Antibody recognition of riboflavin kinase

The surface of metazoan riboflavin kinase covered by this antibody Fv spans the N-terminal segment, nonpolar strand residues, neighbouring loops and a helical face bearing glutamates. All structures and binding effects here are model predictions, and experiments might show otherwise.

Target sequence: MISVLPLLVSGKVVKGFGRGGKDLGCPTANLDDEVLENLPKSLICGVYYGLARVGNGEVYKTALSIGLNPHYGNERKTLEVHLIDFHVADFYGSEIRVLIVGFIREMTAFISLDHLKAAIANDIAVSKEELPAELVDKFKIEYFSE

Starting antibody: VH: DVQLQESGPSLVKPSQTLSLTCSVTGDSMTFPHWSWIRKFPGNRLEYMGYVRYFSPPKYNPSLKSRISITRDTSKNQYYLDLNSVTTEDTATYYCANFQLRYWGQGTLVTVSA VL: DIVLTQSPATLSVTPGNSVSLSCRASQSISPLLHWYQQKSHESPRLLIKAASERVSGIPSRFSGSGSGTDFTLSINSVETEDFGMYFCQQFLGLKFTFGGGTKLEIK

Predicted structure:
């Protein structure tokens, strides 16, 4: 039995279909459809933790969600990346590299924006806890050293 | 689907090490982290800790000096060792995935002289 | 640690009647709470995730509600197979704790 994680994906930052980072209080990147078509089918929908780099910038911790795209009748996945402590104002159209490291939870239907924000804040806390500096440094060398 | 099964001795003497095995079958490719939980007499549940692929395991602080959770990926097995047990460690022990969605059937371990 | 207090400790009900089970957290955890059922000699079964979403395959008579610190599991028209233990579990920051449980028993 072989884990599909960690998984490195790269693509361009595009605008998502729903709420953006401003509504959620953190910067959010959506990856283009070409990347999503090539995700392993065994990679279930849910919330994950990982690392990301926009362009040639610094590597940031992320909490990210893999969902089904309702535009394509639930046949294609979406990938939404929440960049932790990221303060760059405009990054649409930039290249992004994402290392998906581990699974946090299944997708959940929230009844309010406040519940969604609380869940995302918890996802961010989990990502920080599961990615200690030693592991981040190892992954920077293995996956982000050009 | 994922199936989990605990195995090991049902009786352990005080001061010895309690050792259990969790065998995992089925599709578990997304779940690289596995947990141990115990239920005491009187129905109190306690999360004990979990094993991780790329980092050391994490343990409940109340058990940190006594607990070891390890894995053998080639056998798809996960192990619990709890050192220096007392009668207070008598419980039903469960393995589960990290998100506590899939649980084994549980195994009762009695610590008695 | 986040303490979850379930009440009542035991709830006696005649099949066909409806009940509500309470879980109160020592701090705000909404919606980061799961509900489990554990019947005699079985492992826990997840019923409701994240306070309100019923897991696939769970009968519609089970529902979850609540926010902040106060959460409720409701069982509409209790059936004989529903008797057993019910636990809440919080998952804020991966420091999982469980409530003390409510025993649902026949009146």
């Amino acid at each position: 039995m072989i884990s599909v994680l960690p998984l490195l994906v790269s693509g361009k930052v595009v605008k998502g279909f729903g709420r953006g980072g401003k509504d959620l209080g953190c910067p959010t990147a959506n990856l283009d459809d070409e990347v999503l078509e090539n995700l392993p089918k065994s990679l279930i929908c849910g919330v994950y933790y990982g690392l990301a780099r926009v362009g040639n910038g610094e590597v940031y911790k992320t909490a990210l969600s893999i969902g089904l795209n309702p535009h394509y009748g639930n046949e294609r996945k979406t990938l939404e990346v929440h960049l932790i402590d990221f303060h760059v104002a405009d990054f649409y159209g930039s290249e992004i590299r994402v290392l998906i490291v581990g699974f946090i939870r299944e997708m959940t239907a929230f009844i309010s924006l406040d519940h969604l924000k609380a869940a995302i804040a918890n996802d961010i806390a989990v990502s920080k806890e599961e990615l200690p500096a030693e592991l981040v440094d190892k992954f920077k060398i293995e996956y982000f050293s050009e | 689907d994922v199936q989990l099964q605990e195995s090991g001795p049902s009786l352990v003497k005080p001061s010895q090490t309690l050792s259990l095995t969790c065998s995992v079958t089925g599709d578990s490719m997304t779940f690289p982290h596995w947990s141990w939980i115990r239920k005491f007499p009187g129905n109190r549940l306690e999360y004990m800790g979990y094993v991780r692929y790329f980092s050391p395991p994490k343990y409940n602080p109340s058990l940190k000096s006594r607990i070891s959770i390890t894995r053998d990926t080639s056998k798809n097995q996960y192990y619990l060792d709890l050192n220096s047990v007392t009668t207070e460690d008598t419980a039903t022990y469960y393995c589960a995935n990290f998100q506590l969605r899939y649980w084994g059937q549980g195994t009762l371990v009695t610590v008695s002289a | 640690d986040i303490v979850l207090t379930q009440s009542p400790a035991t709830l006696s009900v005649t099949p066909g009647n409806s009940v509500s089970l309470s879980c109160r957290a020592s701090q705000s955890i909404s919606p980061l709470l799961h509900w489990y059922q554990q019947k005699s000699h079985e492992s826990p079964r997840l019923l409701i995730k994240a306070a309100s979403e019923r897991v696939s395959g769970i009968p519609s008579r089970f529902s979850g509600s609540g926010s902040g610190t106060d959460f409720t599991l409701s069982i509409n028209s209790v059936e004989t197979e529903d008797f057993g233990m019910y636990f809440c579990q919080q998952f804020l920051g991966l420091k999982f704790t469980f409530g003390g449980g409510t025993k649902l028993e026949i009146k």

HC and LC mark antibody heavy- and light-chain residues, numbered sequentially along each chain; unprefixed residues belong to the target. Each variant is made from, and compared with, the best design so far, called the parent.

1. According to the prediction, the variant with HC F31M and HC S55K binds worse than the parent. In CDR-H1, methionine keeps the phenylalanine's contact with F103 but loses I44. In CDR-H2, lysine reaches the E129 backbone and lies against E130, which serine only grazes. Hydrogen bonds to E130, F103 and N122 disappear elsewhere, possibly outweighing that gain. The parent stays.

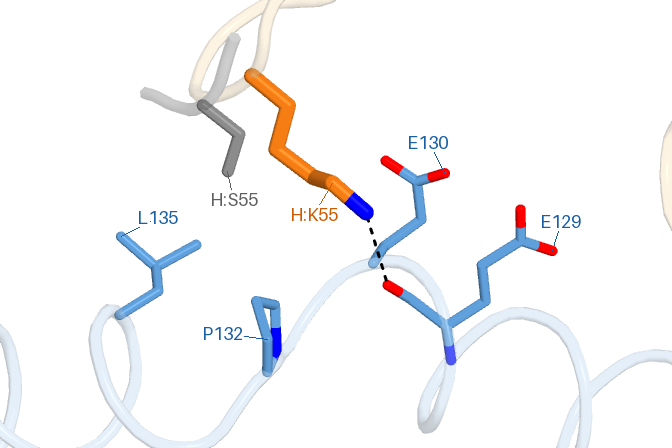
HC S55K beside E129, E130, P132 and L135, with the old side chain gray, the new one orange and target residues blue. Only one of the repeated predictions is pictured each time, with dashes for its possible hydrogen bonds; only those that persist from model to model count as bonds in the text.

2. If the binder is given HC F31R and HC L100P, it is expected to bind better. Arginine keeps the I44 contact, plausibly through its aliphatic stem, and gives up F103. HC 100, in CDR-H3, makes no lasting target contact as either residue. HC M29 gains S3 and HC F98 gains I104, perhaps compensating for lost hydrogen bonds to F103 and N122. Both replacements are carried forward.

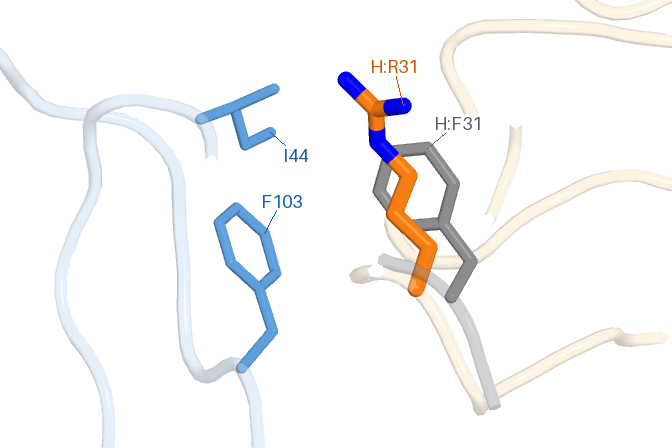
HC F31R near I44 and F103.

3. Following HC R101K and LC E53R, the binder is predicted to bind far less tightly. In the parent, HC R101 forms a salt bridge with E106, while LC E53 in CDR-L2 touches T108 and hydrogen-bonds to the A109 backbone. Charge reversal could disrupt this loop contact, but the variant yields no reliable pose from which to judge. It is dropped.

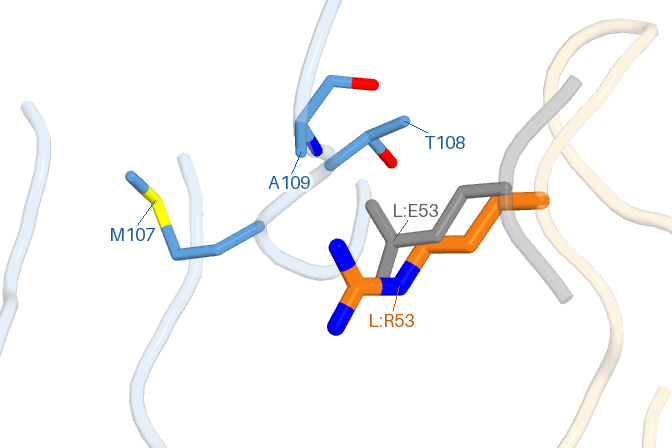
LC E53R with M107, T108 and A109.

4. Against the parent, HC F54V with HC S55R comes out better in computed binding. Valine keeps P6 and V101, adds L5 and releases L135 and F139. Arginine, replacing a marginally engaged serine, lies along Y49 and L135, hydrogen-bonds to the E130 backbone and pairs with its carboxylate. A long cationic side chain seems suited to this acid with nonpolar surroundings, and valine may give it room. This becomes the parent.

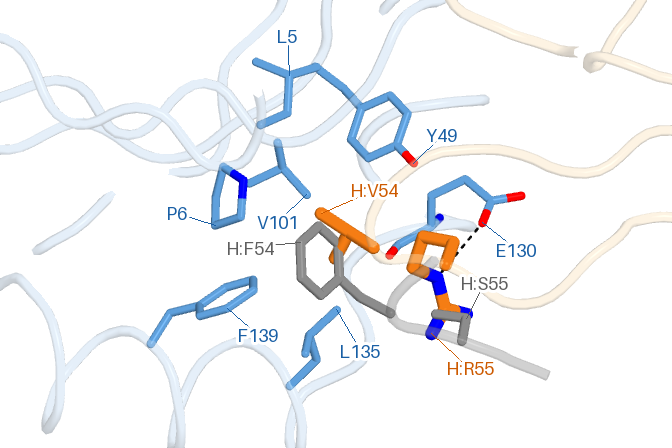
HC F54V and HC S55R among L5, P6, Y49, V101, E130, L135 and F139.

5. If you make HC R55G and HC R101M, predicted binding stays about level. Glycine surrenders the arginine's contacts with Y49, L135 and E130, and methionine loses the E106 salt bridge. The contacts do not explain this tolerance, though HC R52 and LC K49 offer other positive charges near those glutamates. The parent is retained.

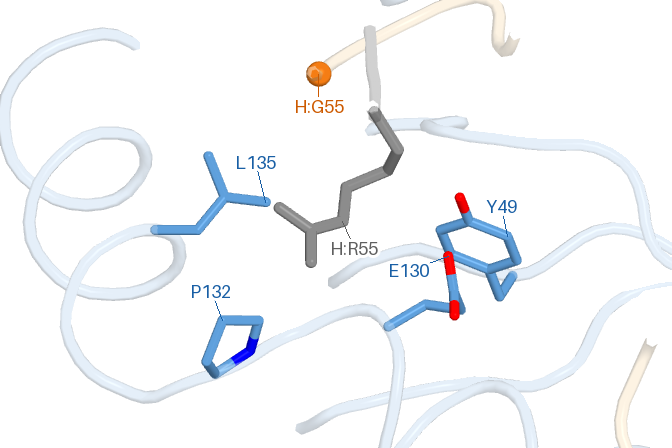
HC R55G near Y49, E130, P132 and L135.

6. According to the prediction, the LC L92Y and LC G93L variant binds much as the parent does. In CDR-L3, tyrosine rests against N122 just as leucine did. The new LC L93 preserves glycine's backbone hydrogen bond to N122 and adds nonpolar contact with A125, while LC K49 loses its bond to the M107 backbone. Neither replacement is adopted.

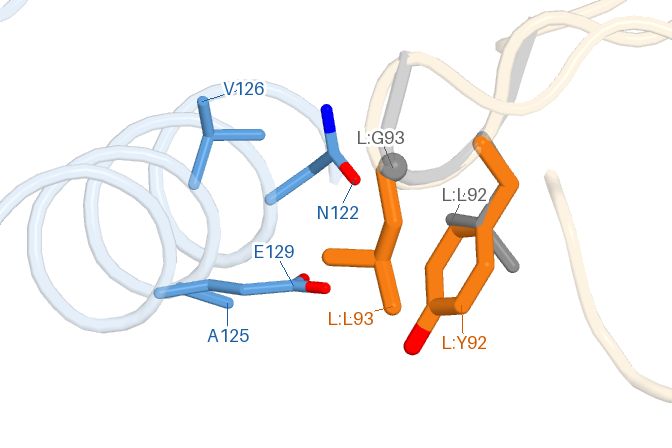
LC G93L and LC L92Y beside N122, A125, V126 and E129.

7. Given LC L92Y and LC G93P, the binder is expected to bind worse. Tyrosine again contacts N122, but proline only skims the helix, and the backbone hydrogen bond to N122 vanishes. Since only LC 93 differs from variant 6, proline is implicated, probably because it lacks an amide hydrogen and restricts the backbone. The parent stands.

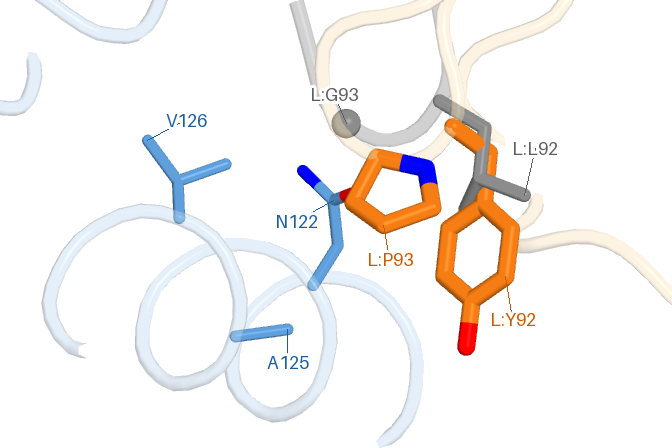
LC G93P and LC L92Y beside N122, A125 and V126.

8. Following HC R52K and LC F91W, modelled binding is much weaker. Lysine retains the E130 salt bridge, and tryptophan touches R105 as phenylalanine did. The losses lie nearby: HC V54 leaves P6, HC K58 leaves E130 and LC L92 leaves N122. Altered side-chain shapes may shift both loops, although the contacts hardly explain so large a fall. The pair is discarded.

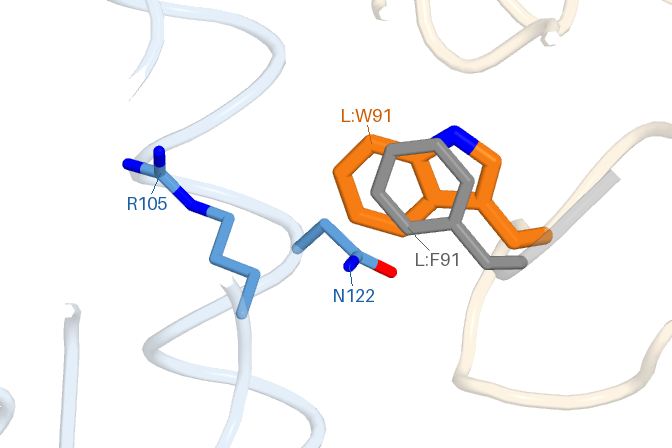
LC F91W with R105 and N122.

9. Relative to the parent, HC R55Q with LC P31N is computed to bind far worse. Glutamine hydrogen-bonds to Y49 and E130 but loses the salt bridge and nonpolar contacts. In CDR-L1, asparagine trades proline's packing against F110 and H115 for a bond to the A109 backbone. Because variant 5 tolerates losing HC R55, suspicion falls on the lost light-chain packing, without proof. The parent remains.

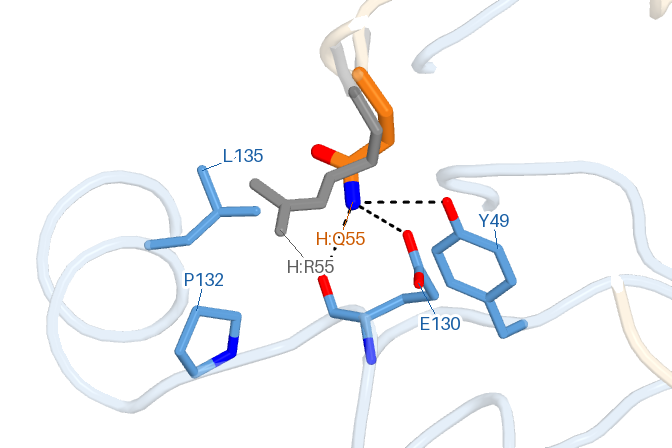
HC R55Q near Y49, E130, P132 and L135.

10. If you make HC Y53T and LC A50H, predicted binding hardly moves. Threonine gives up tyrosine's L5 contact but keeps S3 and hydrogen-bonds to it. Histidine adds E106 to alanine's contact with T108, while LC K49 loses its M107 bond. These exchanges may roughly cancel, and the parent is kept.

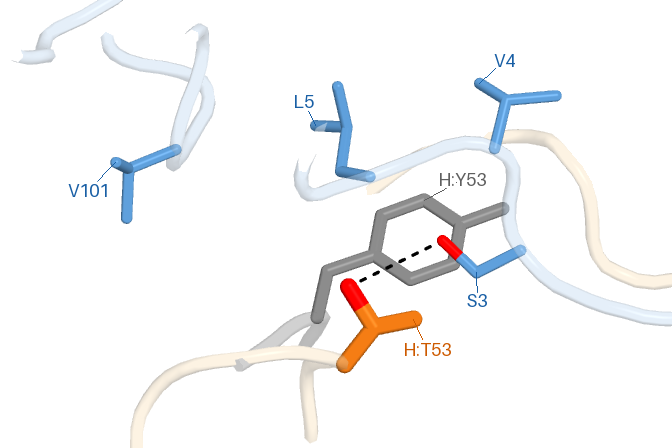
HC Y53T with S3, V4, L5 and V101.

11. According to the prediction, the HC M29W and HC R52N variant binds far worse. Tryptophan reaches M1 and S3, where methionine has no stable contact in this parent. The short, neutral asparagine loses the E130 salt bridge and merely brushes Y49. Losing that charge pair is a plausible cause, though tryptophan's bulk could also disturb CDR-H1. Neither is kept.

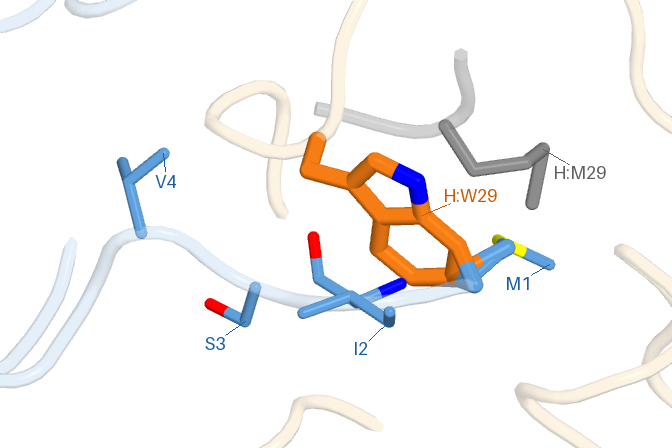
HC M29W beside M1, I2, S3 and V4.

12. If the binder receives HC P32Y and LC L94Y, it is expected to bind far worse. The parent's HC P32 sits against I44 and F103, and LC L94 against I104 and V126. Two large phenolic rings may overcrowd these nonpolar sites, but no dependable pose emerges to show it. The parent is unchanged.

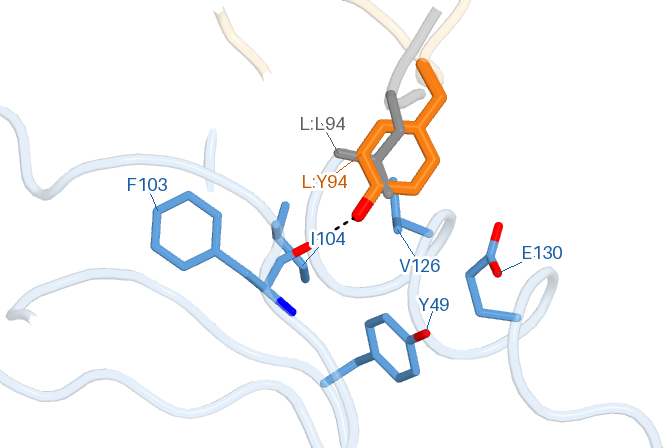
LC L94Y among Y49, F103, I104, V126 and E130.

13. Following HC V54F and HC R55G, predicted binding is far weaker. Phenylalanine keeps valine's contacts and adds F139, while glycine again loses Y49, L135 and E130. Variant 5 tolerates that glycine beside valine, suggesting that the smaller residue suits HC 54 better, although HC 101 also differs between the two. The variant is set aside.

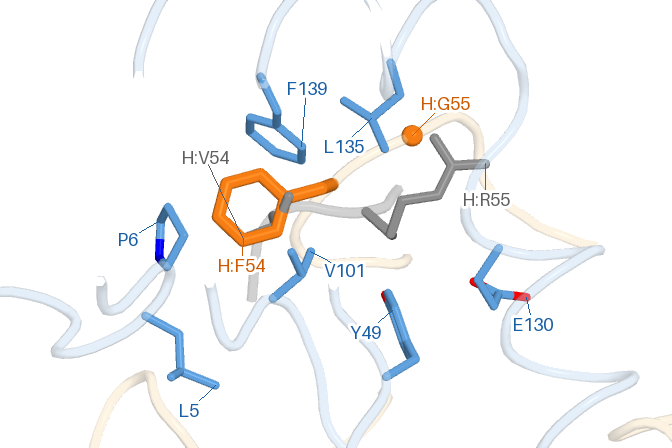
HC V54F and HC R55G among L5, P6, Y49, V101, E130, L135 and F139.

14. Compared with the parent, HC S28T with HC P32T is worse in modelled binding. HC 28 stays peripheral, shifting from M1 toward S42 and I44. Threonine at HC 32 holds F103 but loses I44, and CDR-H2 sheds contacts with P6 and E130. Proline may help set the shape of this region, and the parent is retained.

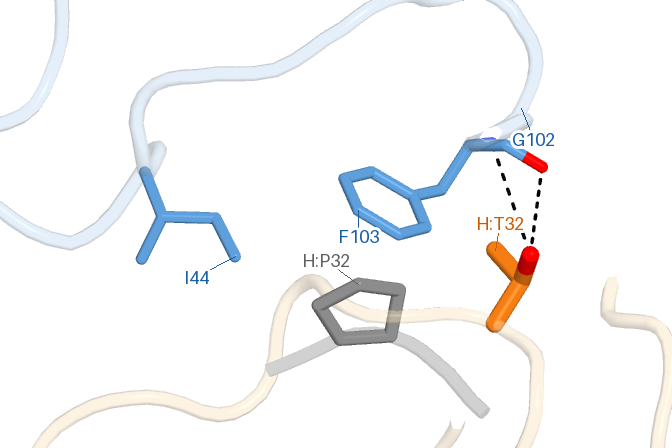
HC P32T with I44, G102 and F103.

15. If you make HC S28Q and HC R101Y, computed binding is essentially unchanged. Glutamine, like serine, only grazes M1. Tyrosine forfeits the E106 salt bridge and finds no lasting partner, while LC K49 gains packing against E106. Together with variant 5, this suggests that the HC 101 salt bridge is dispensable. The parent stays.

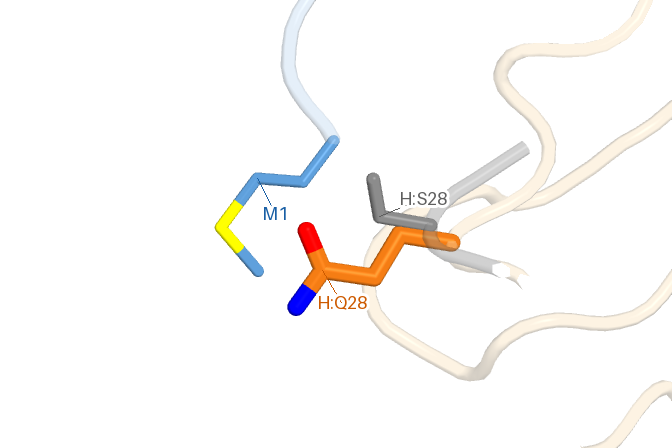
HC S28Q near M1.

16. According to the prediction, the LC P31V and LC G93L variant binds better than the parent. Valine preserves proline's nonpolar contact with F110 and H115. Leucine keeps the N122 backbone bond and adds A125, while HC V24 gains M1 and HC M29 gains S42 and I44. Leucine brings no net gain in variant 6, so the benefit may depend on valine or on the pairing. Both are carried forward.

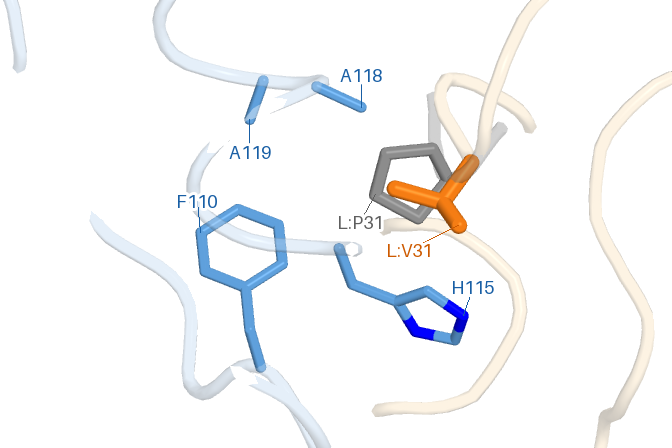
LC P31V beside F110, H115, A118 and A119.

17. Given LC V31Y and LC L93P, the binder is expected to bind far worse. Tyrosine hydrogen-bonds to H115 but loses F110. Proline loses both the N122 bond and A125, while LC L94 leaves I104 and LC K95 loses its E129 salt bridge. As in variant 7, proline appears to unsettle CDR-L3, though tyrosine may contribute. The parent is kept.

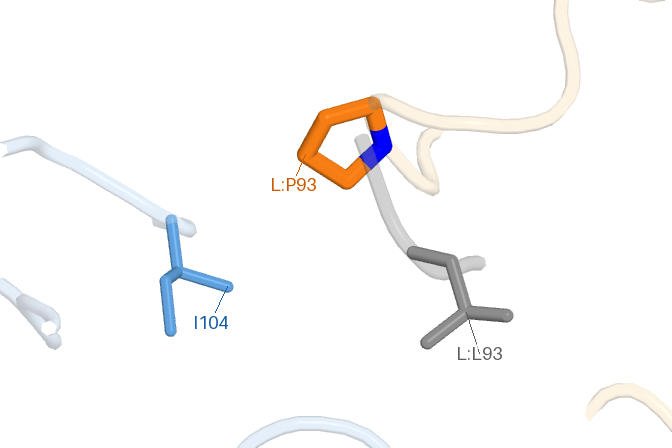
LC L93P near I104, with the old binder superimposed on the new pose.

The best design is variant 16, carrying HC F31R, HC F54V, HC S55R, HC L100P, LC P31V and LC G93L. It is predicted to bind far better than the starting antibody, with a confidently modelled interface.

Final antibody: VH: DVQLQESGPSLVKPSQTLSLTCSVTGDSMTRPHWSWIRKFPGNRLEYMGYVRYVRPPKYNPSLKSRISITRDTSKNQYYLDLNSVTTEDTATYYCANFQPRYWGQGTLVTVSA VL: DIVLTQSPATLSVTPGNSVSLSCRASQSISVLLHWYQQKSHESPRLLIKAASERVSGIPSRFSGSGSGTDFTLSINSVETEDFGMYFCQQFLLLKFTFGGGTKLEIK

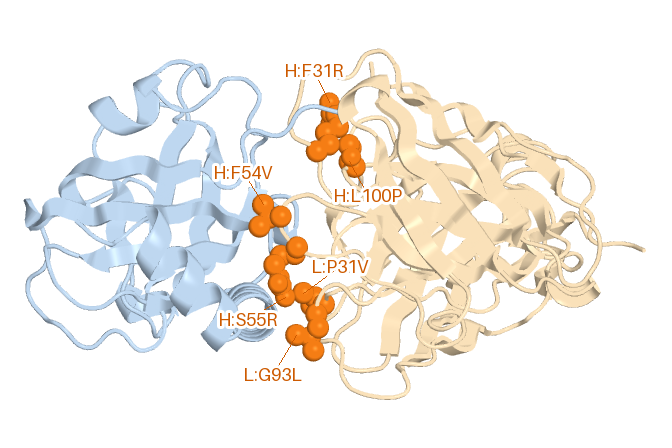
The whole final complex, with the target pale blue, the binder pale orange and side chains that differ from the start as orange spheres.

For this target, the predictions favor compact nonpolar side chains at four sites: HC P32 against F103, HC V54 against L5, P6 and V101, LC V31 against F110 and H115, and LC L94 against I104 and V126. They favor positive charge facing the glutamates, with HC R52, HC R55 and HC K58 at E130, LC K95 at E129 and LC K49 at E106, although the charges at HC 55 and HC 101 can be spared in some combinations. LC 93 should keep its backbone bond to N122, as leucine does while also reaching A125, and LC E53 is worth retaining at T108 and A109.

Because replacements come in pairs, most individual preferences remain inferences. The predictions argue most directly against proline at LC 93. They also discourage aromatic rings at the four compact sites, asparagine at LC 31 and shorter residues at HC 52, even a lysine that preserves the charge.